User: The target is an isochorismatase-like domain-containing protein from Actinomycetota, and the starting design is a 90-residue minibinder.

Target: MDEKQLPRLTGLLVPETTAVLTMELQNGVVGTGALMKALVDEVDRVGVRATAGRLCEAARGRGIQVVHCVAENRGDGRGAADNCKVFAMNNRLRRETGSTPIDQGTEGAKLVAELGPDERDIVVPRIHGLTPFTQTSLDQILRNLSIRTLVVTGVSVNMGIFGTVMSAVDLGYNVIIVRDGVCGVPREYSDAVLENSLSLLATIASVNDVIGAWG

Starting design: GKRSLSDATEEERAAAMRFVLKVAMNYLWLHDIFGVDDEDEIDALFSLFLPGYRFFRDEFGDDFERYFFSLLSRLDPDAADDFRRFLESQ

In silico complex, binder last:
């Protein structure tokens, strides 16, 4: 880590006002039930699930709130939009096969085991949207907990992570992106988004630097 | 010698379906969402699935091939065409 960045990171990562956000680290997205092989291969290469697990465990051990942002579909597809290619793809899948990998109540909708889900964690579900802030309880929950800094891990850098960080910054949060806890596909585009866009909005740090800043 | 998919267990049929879904969804993501139409990049994507395709072909023969292309073409006809071309080049 840059010598100038460490003091800044420590100043941002005050445990009492920090939460860890995990983004779509669900079995049907990044685990055994996932359909996006390219994404799962990238998740495996970077080590996203293991890194997120380390981050969550370290946070819990220090009384830092962990919040899991998850996407779900109703089994009947009600409430799903098809107003863009990504949502239309999901609707096509349901139409042709009868289900999606993240249907409510299924193993695919559940958090990956590496997160070691803990009853102290808060889960914020949604049945529509690419970001966890739009029309959910997330912002209100974070405000009620007096959170000012979000440490973000999950997928995908060039999609839901991007929107999450943009929204969080607009709402006034400081954002830390865990470099070795995020990824997206295609890799070169995802890396470019992280390096050229998200770096302007958030502090980018390794999981070791984040945990080290907590002491 | 190959088995029919109709004689496969529920788990085997589900695995075959999920395999086809994986091919379809990764193609839709790369080609339809990100607009990649470069043949070499599409073939590189498909090469990730070739071992799985061969596994199911070894188990279920022509029955799997008909199932694969039928479902793939309902999900994305371009994916079906491109995967057939890819296989012919192997």
């Amino acid at each position: 880590m840059d010598e100038k960045q460490l003091p800044r990171l420590t100043g941002l990562l005050v445990p009492e006002t920090t939460a860890v956000l995990t983004m779509e680290l669900q079995n049907g997205v990044v685990g055994t039930g996932a359909l996006m092989k390219a994404l799962v291969d990238e998740v495996d290469r970077v080590g996203v699930r293991a890194t997120a697990g380390r981050l969550c465990e370290a946070a819990r051990g220090r009384g830092i709130q962990v919040v899991h942002c998850v996407a779900e579909n109703r089994g009947d597809g009600r409430g799903a939009a098809d107003n863009c290619k990504v949502f239309a793809m999901n609707n096509r899948l349901r139409r042709e096969t009868g289900s999606t990998p993240i249907d409510q109540g299924t193993e695919g909708a559940k958090l990956v085991a590496e997160l070691g889900p803990d009853e102290r964690d808060i889960v914020v579900p949604r049945i529509h949207g690419l970001t966890p802030f739009t029309q959910t309880s997330l912002d209100q929950i974070l405000r009620n907990l007096s959170i000012r800094t979000l440490v973000v891990t999950g997928v995908s850098v060039n999609m839901g992570i991007f929107g999450t960080v943009m929204s969080a910054v607009d709402l006034g949060y400081n954002v830390i992106i865990v470099r070795d806890g995020v990824c997206g596909v295609p890799r070169e585009y995802s890396d470019a988004v992280l390096e050229n866009s998200l770096s302007l909005l958030a502090t980018i740090a390794s999981v070791n630097d984040v945990i080290g800043a907590w002491g | 010698g190959k088995r029919s998919l109709s004689d496969a267990t529920e788990e085997e049929r589900a695995a075959a379906m999920r395999f086809v879904l994986k091919v379809a969804m990764n193609y839709l993501w790369l080609h339809d969402i990100f607009g990649v139409d470069d043949e070499d990049e599409i073939d590189a994507l498909f090469s990730l699935f070739l071992p799985g395709y061969r596994f199911f072909r070894d188990e279920f023969g022509d029955d799997f091939e008909r199932y694969f292309f039928s479902l793939l073409s309902r999900l994305d006809p371009d994916a079906a065409d491109d995967f057939r071309r890819f296989l012919e080049s192997q």

How does the binder sit?

Expert: Its first helix lays Leu21, Met25, Leu28 and Trp29 across a hydrophobic target patch that includes Leu35, Met36, Val86, Met89 and Leu93, while its Asn26 hydrogen-bonds to the target backbone. Helix 2 meets target Lys37, and helix 3 reaches target Arg92 and Glu96. All structures and outcomes here are computed, not measured.

User: What does L28F+L48D do?

Expert: It is predicted to boost binding greatly, and both substitutions are kept. On helix 1, Leu28 touches only target Met89, whereas Phe28 also reaches Lys85 and Val86, so the ring probably covers that helical surface better. On helix 2, Asp48 gives up leucine's contact with target Lys37. Their separate contributions are unknown.

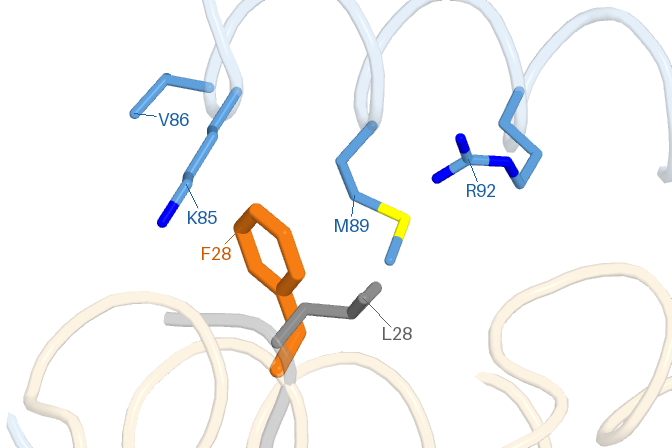
L28F beside target Lys85, Val86, Met89 and Arg92, with the old side chain gray, the new one orange and target residues blue. The close-ups each come from a single predicted structure, whose polar contacts are dashed; a bond that most other predictions lack is treated as absent in the text.

User: And adding M17R+F19L+K22M in helix 1?

Expert: The modelled interface improves, making this the best design so far. Binder positions 17 and 22 still touch target Thr97 and Leu35 respectively, and 19 still has no lasting contact. Methionine may suit the nonpolar Leu35 better than lysine does. Elsewhere, binder Arg18 gains a hydrogen bond to the target's Ala34 backbone, and binder Asp48 a salt bridge with target Lys37.

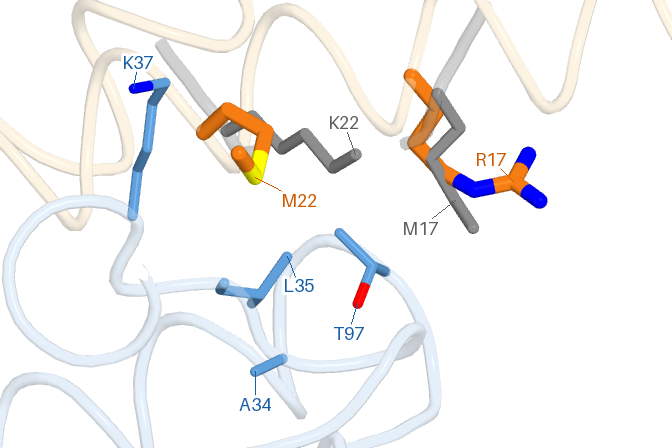
K22M and M17R with target Ala34, Leu35, Lys37 and Thr97.

User: How does F28V+F34Y fare?

Expert: It is a poorer predicted binder and is dropped. Binder Tyr34 keeps phenylalanine's contact with target Pro186 and adds hydrogen bonds to Asn158 and the Val185 backbone. The small Val28, however, loses target Lys85 and Val86, which may outweigh those gains.

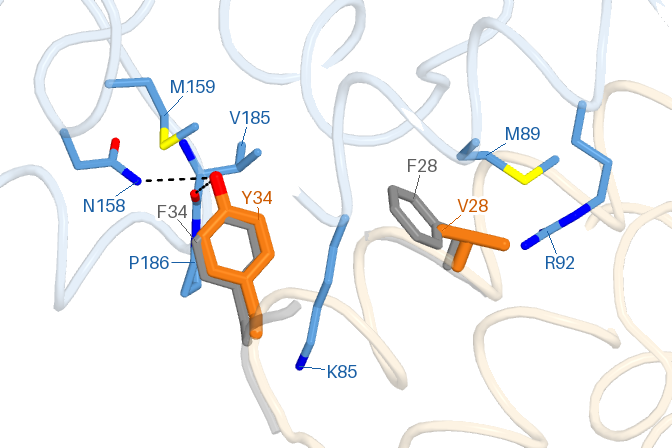
F34Y and F28V with target Lys85, Met89, Asn158, Val185 and Pro186.

User: What about L21F+N26S?

Expert: The modelled interface deteriorates sharply. Binder Phe21 touches the same residues as leucine. Binder Asn26 hydrogen-bonds to the target backbone at Leu35, Lys37 and Ala38, whereas serine only grazes that stretch, probably being too short to anchor it. Either substitution could contribute.

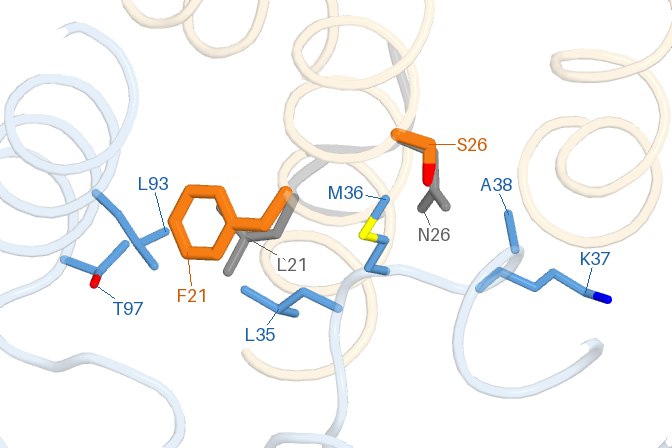
L21F and N26S with target Leu35, Lys37, Ala38, Leu93 and Thr97.

User: And L21F+R74Q+L75M?

Expert: This is predicted to diminish binding greatly. Binder position 21 trades target Thr97 for Met89. On helix 3, Gln74 and Met75 contact target Arg92 but lose their predecessors' hold on Glu96. Neutral glutamine cannot replace arginine's salt bridge, a plausible part of the cost.

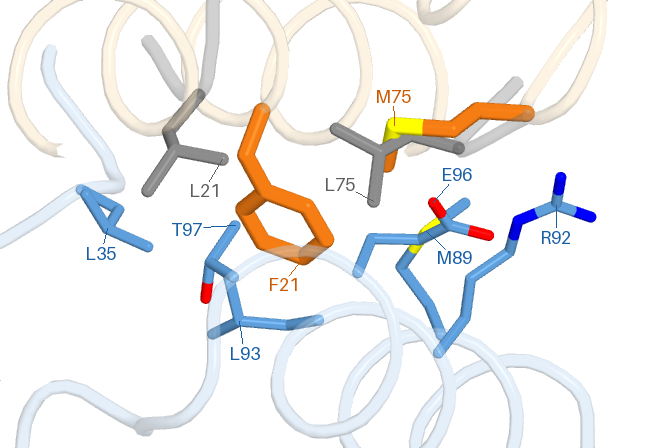
L21F and L75M with target Met89, Arg92, Glu96 and Thr97.

User: What happens with M25I+F28R+D48P?

Expert: It gives a much poorer predicted binder. Binder Ile25 exchanges target Met89 for Met36 and Leu93. Arg28 loses the ring's contacts with target Lys85 and Val86 and sits near target Arg92, where like charges probably repel. Pro48 still touches target Lys37, but without a salt bridge, and proline may strain helix 2.

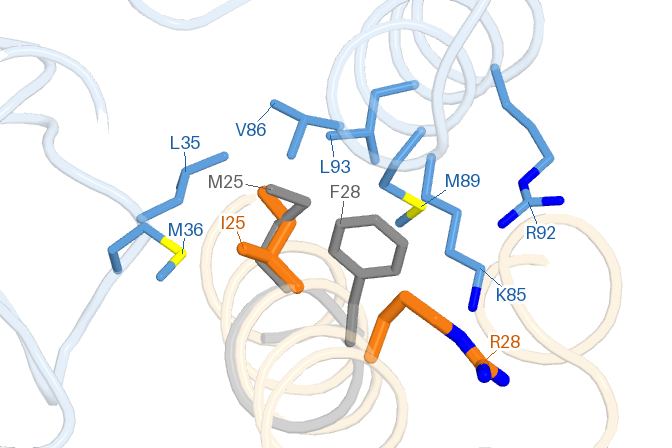
M25I and F28R with target Met36, Lys85, Val86, Met89, Arg92 and Leu93.

User: How about D48W+R74N+L75Q?

Expert: The trial is predicted to be very harmful. The binder shifts, and its salt bridges to target Lys37 and Glu96 disappear. Its Trp48 lies against target Lys37, Val40 and Asp41, hydrogen-bonding to the last, and its Gln75 bonds to target Arg92, while Asn74 finds no stable partner. The new contacts apparently cannot make up for the charge pairs.

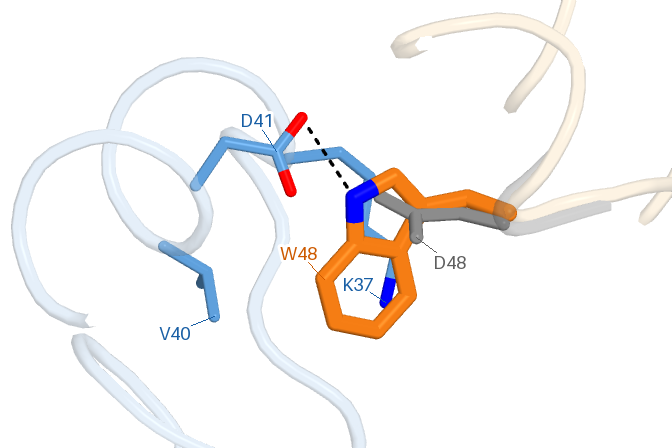
D48W with target Lys37, Val40 and Asp41, the old binder overlaid on the new pose.

User: What does M22W+F49R do?

Expert: It is predicted to diminish binding. Binder position 22 leaves target Leu35 for Lys37, while position 49, on helix 2, loses its contact with that lysine. Phenylalanine can rest against a lysine's carbon chain, whereas positively charged arginine is probably a less suitable neighbour.

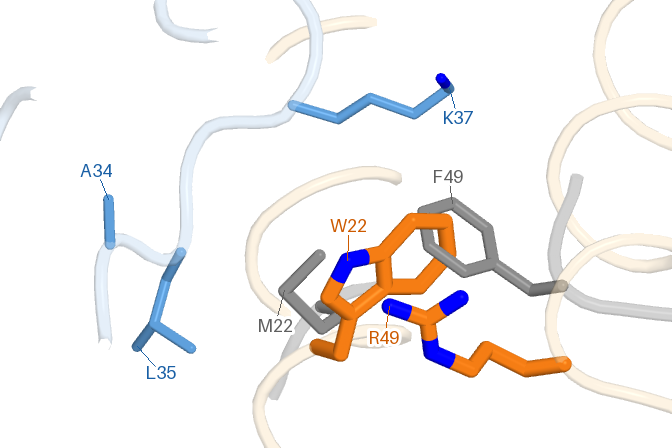
M22W and F49R with target Ala34, Leu35 and Lys37.

User: And L21R+L71K?

Expert: This is a better predicted binder, and both substitutions join those from the first two trials in the best design so far. Binder Arg21 retains leucine's contacts with target Leu35, Leu93 and Thr97, adding hydrogen bonds to Thr97 and Ser99. Its long stem and polar tip seem suited to the edge of a hydrophobic patch. On helix 3, Leu71 only brushes target Glu96, whereas Lys71 forms a salt bridge with it and hydrogen-bonds to its backbone.

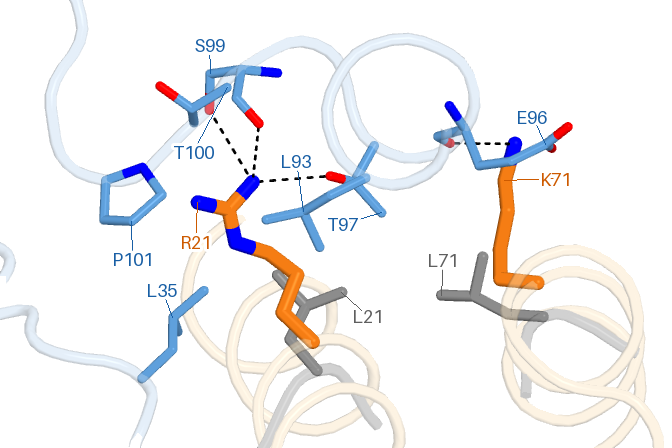
L21R and L71K with target Leu35, Leu93, Glu96, Thr97 and Ser99.

User: What comes of R18M+F28L?

Expert: The modelled interface deteriorates greatly. Binder Met18 touches target Gly33 and Leu35, but its side chain cannot donate arginine's hydrogen bonds to the Gly33 and Ala34 backbone. Restoring binder Leu28 gives up target Lys85 and Val86. Both losses plausibly matter.

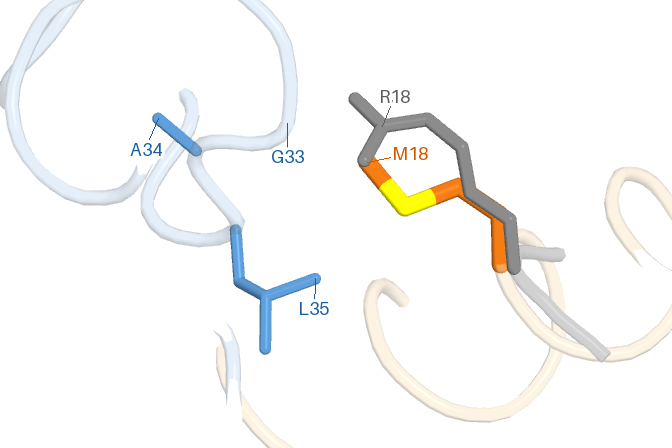
R18M with target Gly33, Ala34 and Leu35.

User: How does V20N+F28D fare?

Expert: It is a far poorer predicted binder. Binder position 20 has no lasting target contact either way. Asp28 gains a salt bridge with target Arg92 but loses Lys85 and Val86, suggesting that a charge pair here does not replace broad nonpolar contact. Asparagine could also weaken helix 1.

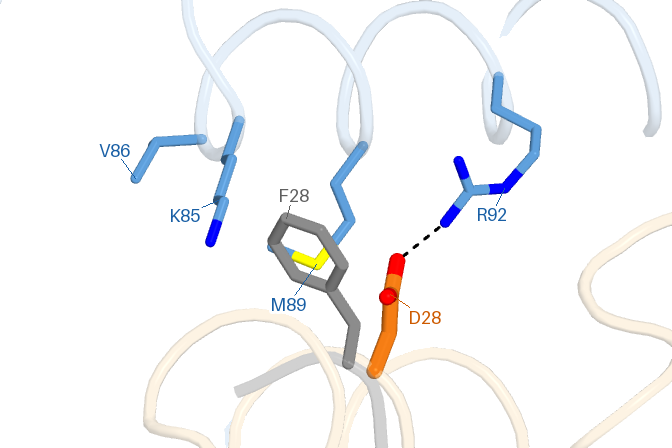
F28D with target Lys85, Val86, Met89 and Arg92.

User: What about R21F+I33Q?

Expert: The pair is predicted to be very harmful. Binder Phe21 rests against target Arg92, Leu93 and Glu96, without arginine's hydrogen bonds to Thr97 and Ser99. Gln33 loses isoleucine's contact with target Lys85, and binder Arg18 and Lys71 lose their bonds to the target backbone, so the disturbance appears to spread.

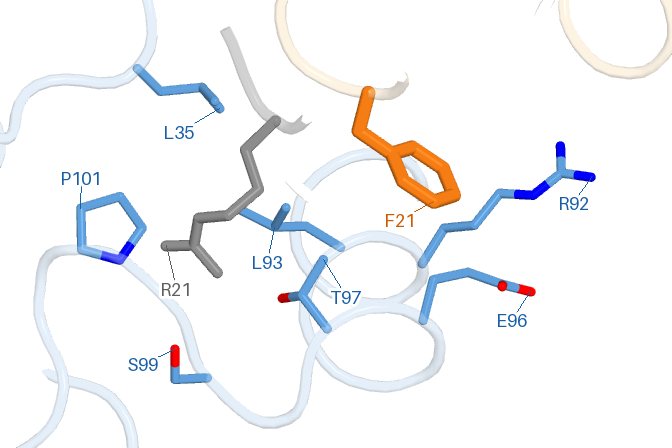
R21F with target Arg92, Leu93, Glu96, Thr97 and Ser99.

User: And R18P+F34K?

Expert: It is predicted to diminish binding sharply. Neither new residue holds on to the target: binder position 18 loses its bonds to target Gly33 and Ala34, and position 34 leaves target Met36, Val185 and Pro186. Proline tends to disrupt helices, and lysine is probably a poor match for that nonpolar cluster.

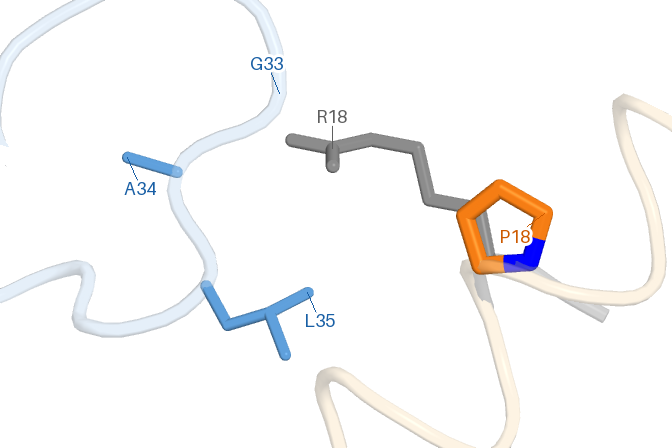
R18P with target Gly33, Ala34 and Leu35.

User: What does R21Y+K71R do?

Expert: The modelled interface deteriorates severely. Binder Tyr21 preserves arginine's packing but, despite its hydroxyl, not the hydrogen bonds to target Thr97 and Ser99. Binder Arg71 keeps the bond to the target's Glu96 backbone but loses lysine's packing and salt bridge. Geometry thus seems to matter alongside charge.

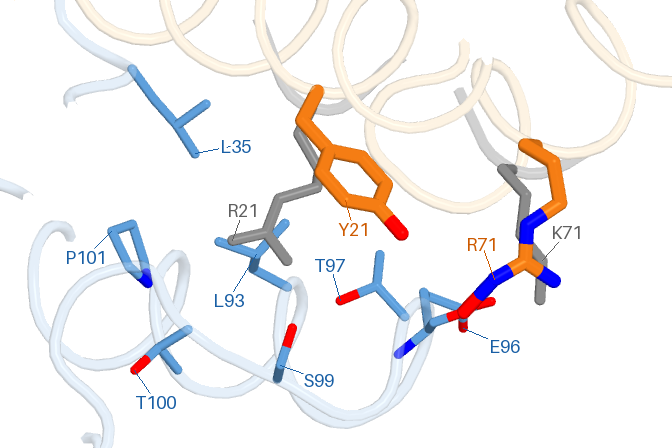
R21Y and K71R with target Leu35, Leu93, Glu96, Thr97 and Ser99.

User: How about W29Y+K71N?

Expert: That is predicted to be harmful. Binder Trp29 spans target Met36 and Val86, while the smaller tyrosine reaches only Met36. Binder Asn71, short and neutral, hardly meets target Glu96 and loses the salt bridge. Reduced reach at either position could be responsible.

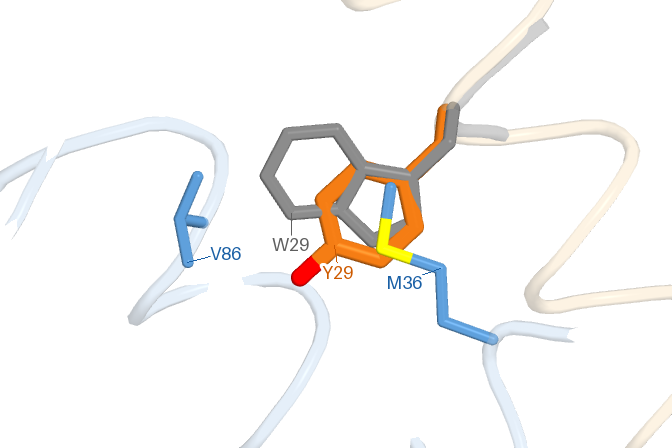
W29Y with target Met36 and Val86.

User: Which design is best overall?

Expert: The one carrying M17R+F19L+L21R+K22M+L28F+L48D+L71K. It is a far better predicted binder than the start, with a confidently modelled interface.

Its sequence: GKRSLSDATEEERAAARRLVRMVAMNYFWLHDIFGVDDEDEIDALFSDFLPGYRFFRDEFGDDFERYFFSKLSRLDPDAADDFRRFLESQ

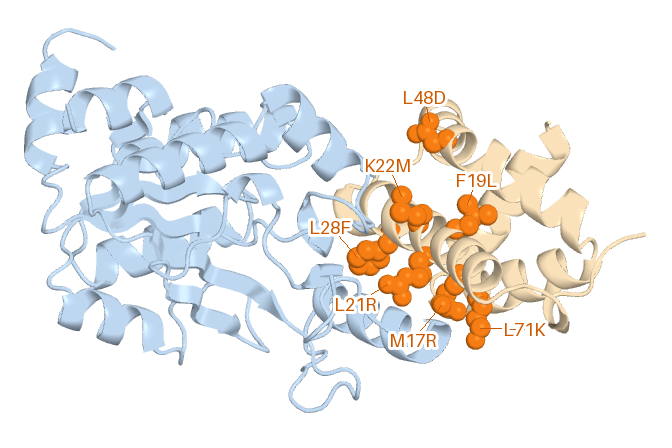
The final complex, with the target pale blue, the binder pale orange and side chains that differ from the start as orange spheres.

User: What does this target want from a binder?

Expert: Since substitutions always come in groups, individual preferences are inferences. The predictions favor a hydrophobic face on helix 1: Phe28 against target Lys85, Val86 and Met89, Trp29 across target Met36 and Val86, Phe34 by target Val185 and Pro186, and Met22 and Met25 on target Leu35.

Around that face, they favor polar side chains with the reach to bond: binder Arg18 and Asn26 to the target backbone between Gly33 and Lys37, and binder Arg21 to target Thr97 and Ser99. They also favor complementary charges, with binder Asp48 facing target Lys37, and binder Lys71 and Arg74 facing target Glu96.

They disfavor designs with smaller or charged residues at binder position 28, aromatic rings at 21, prolines in the contacting helices, or substitutions that give up those hydrogen bonds and salt bridges.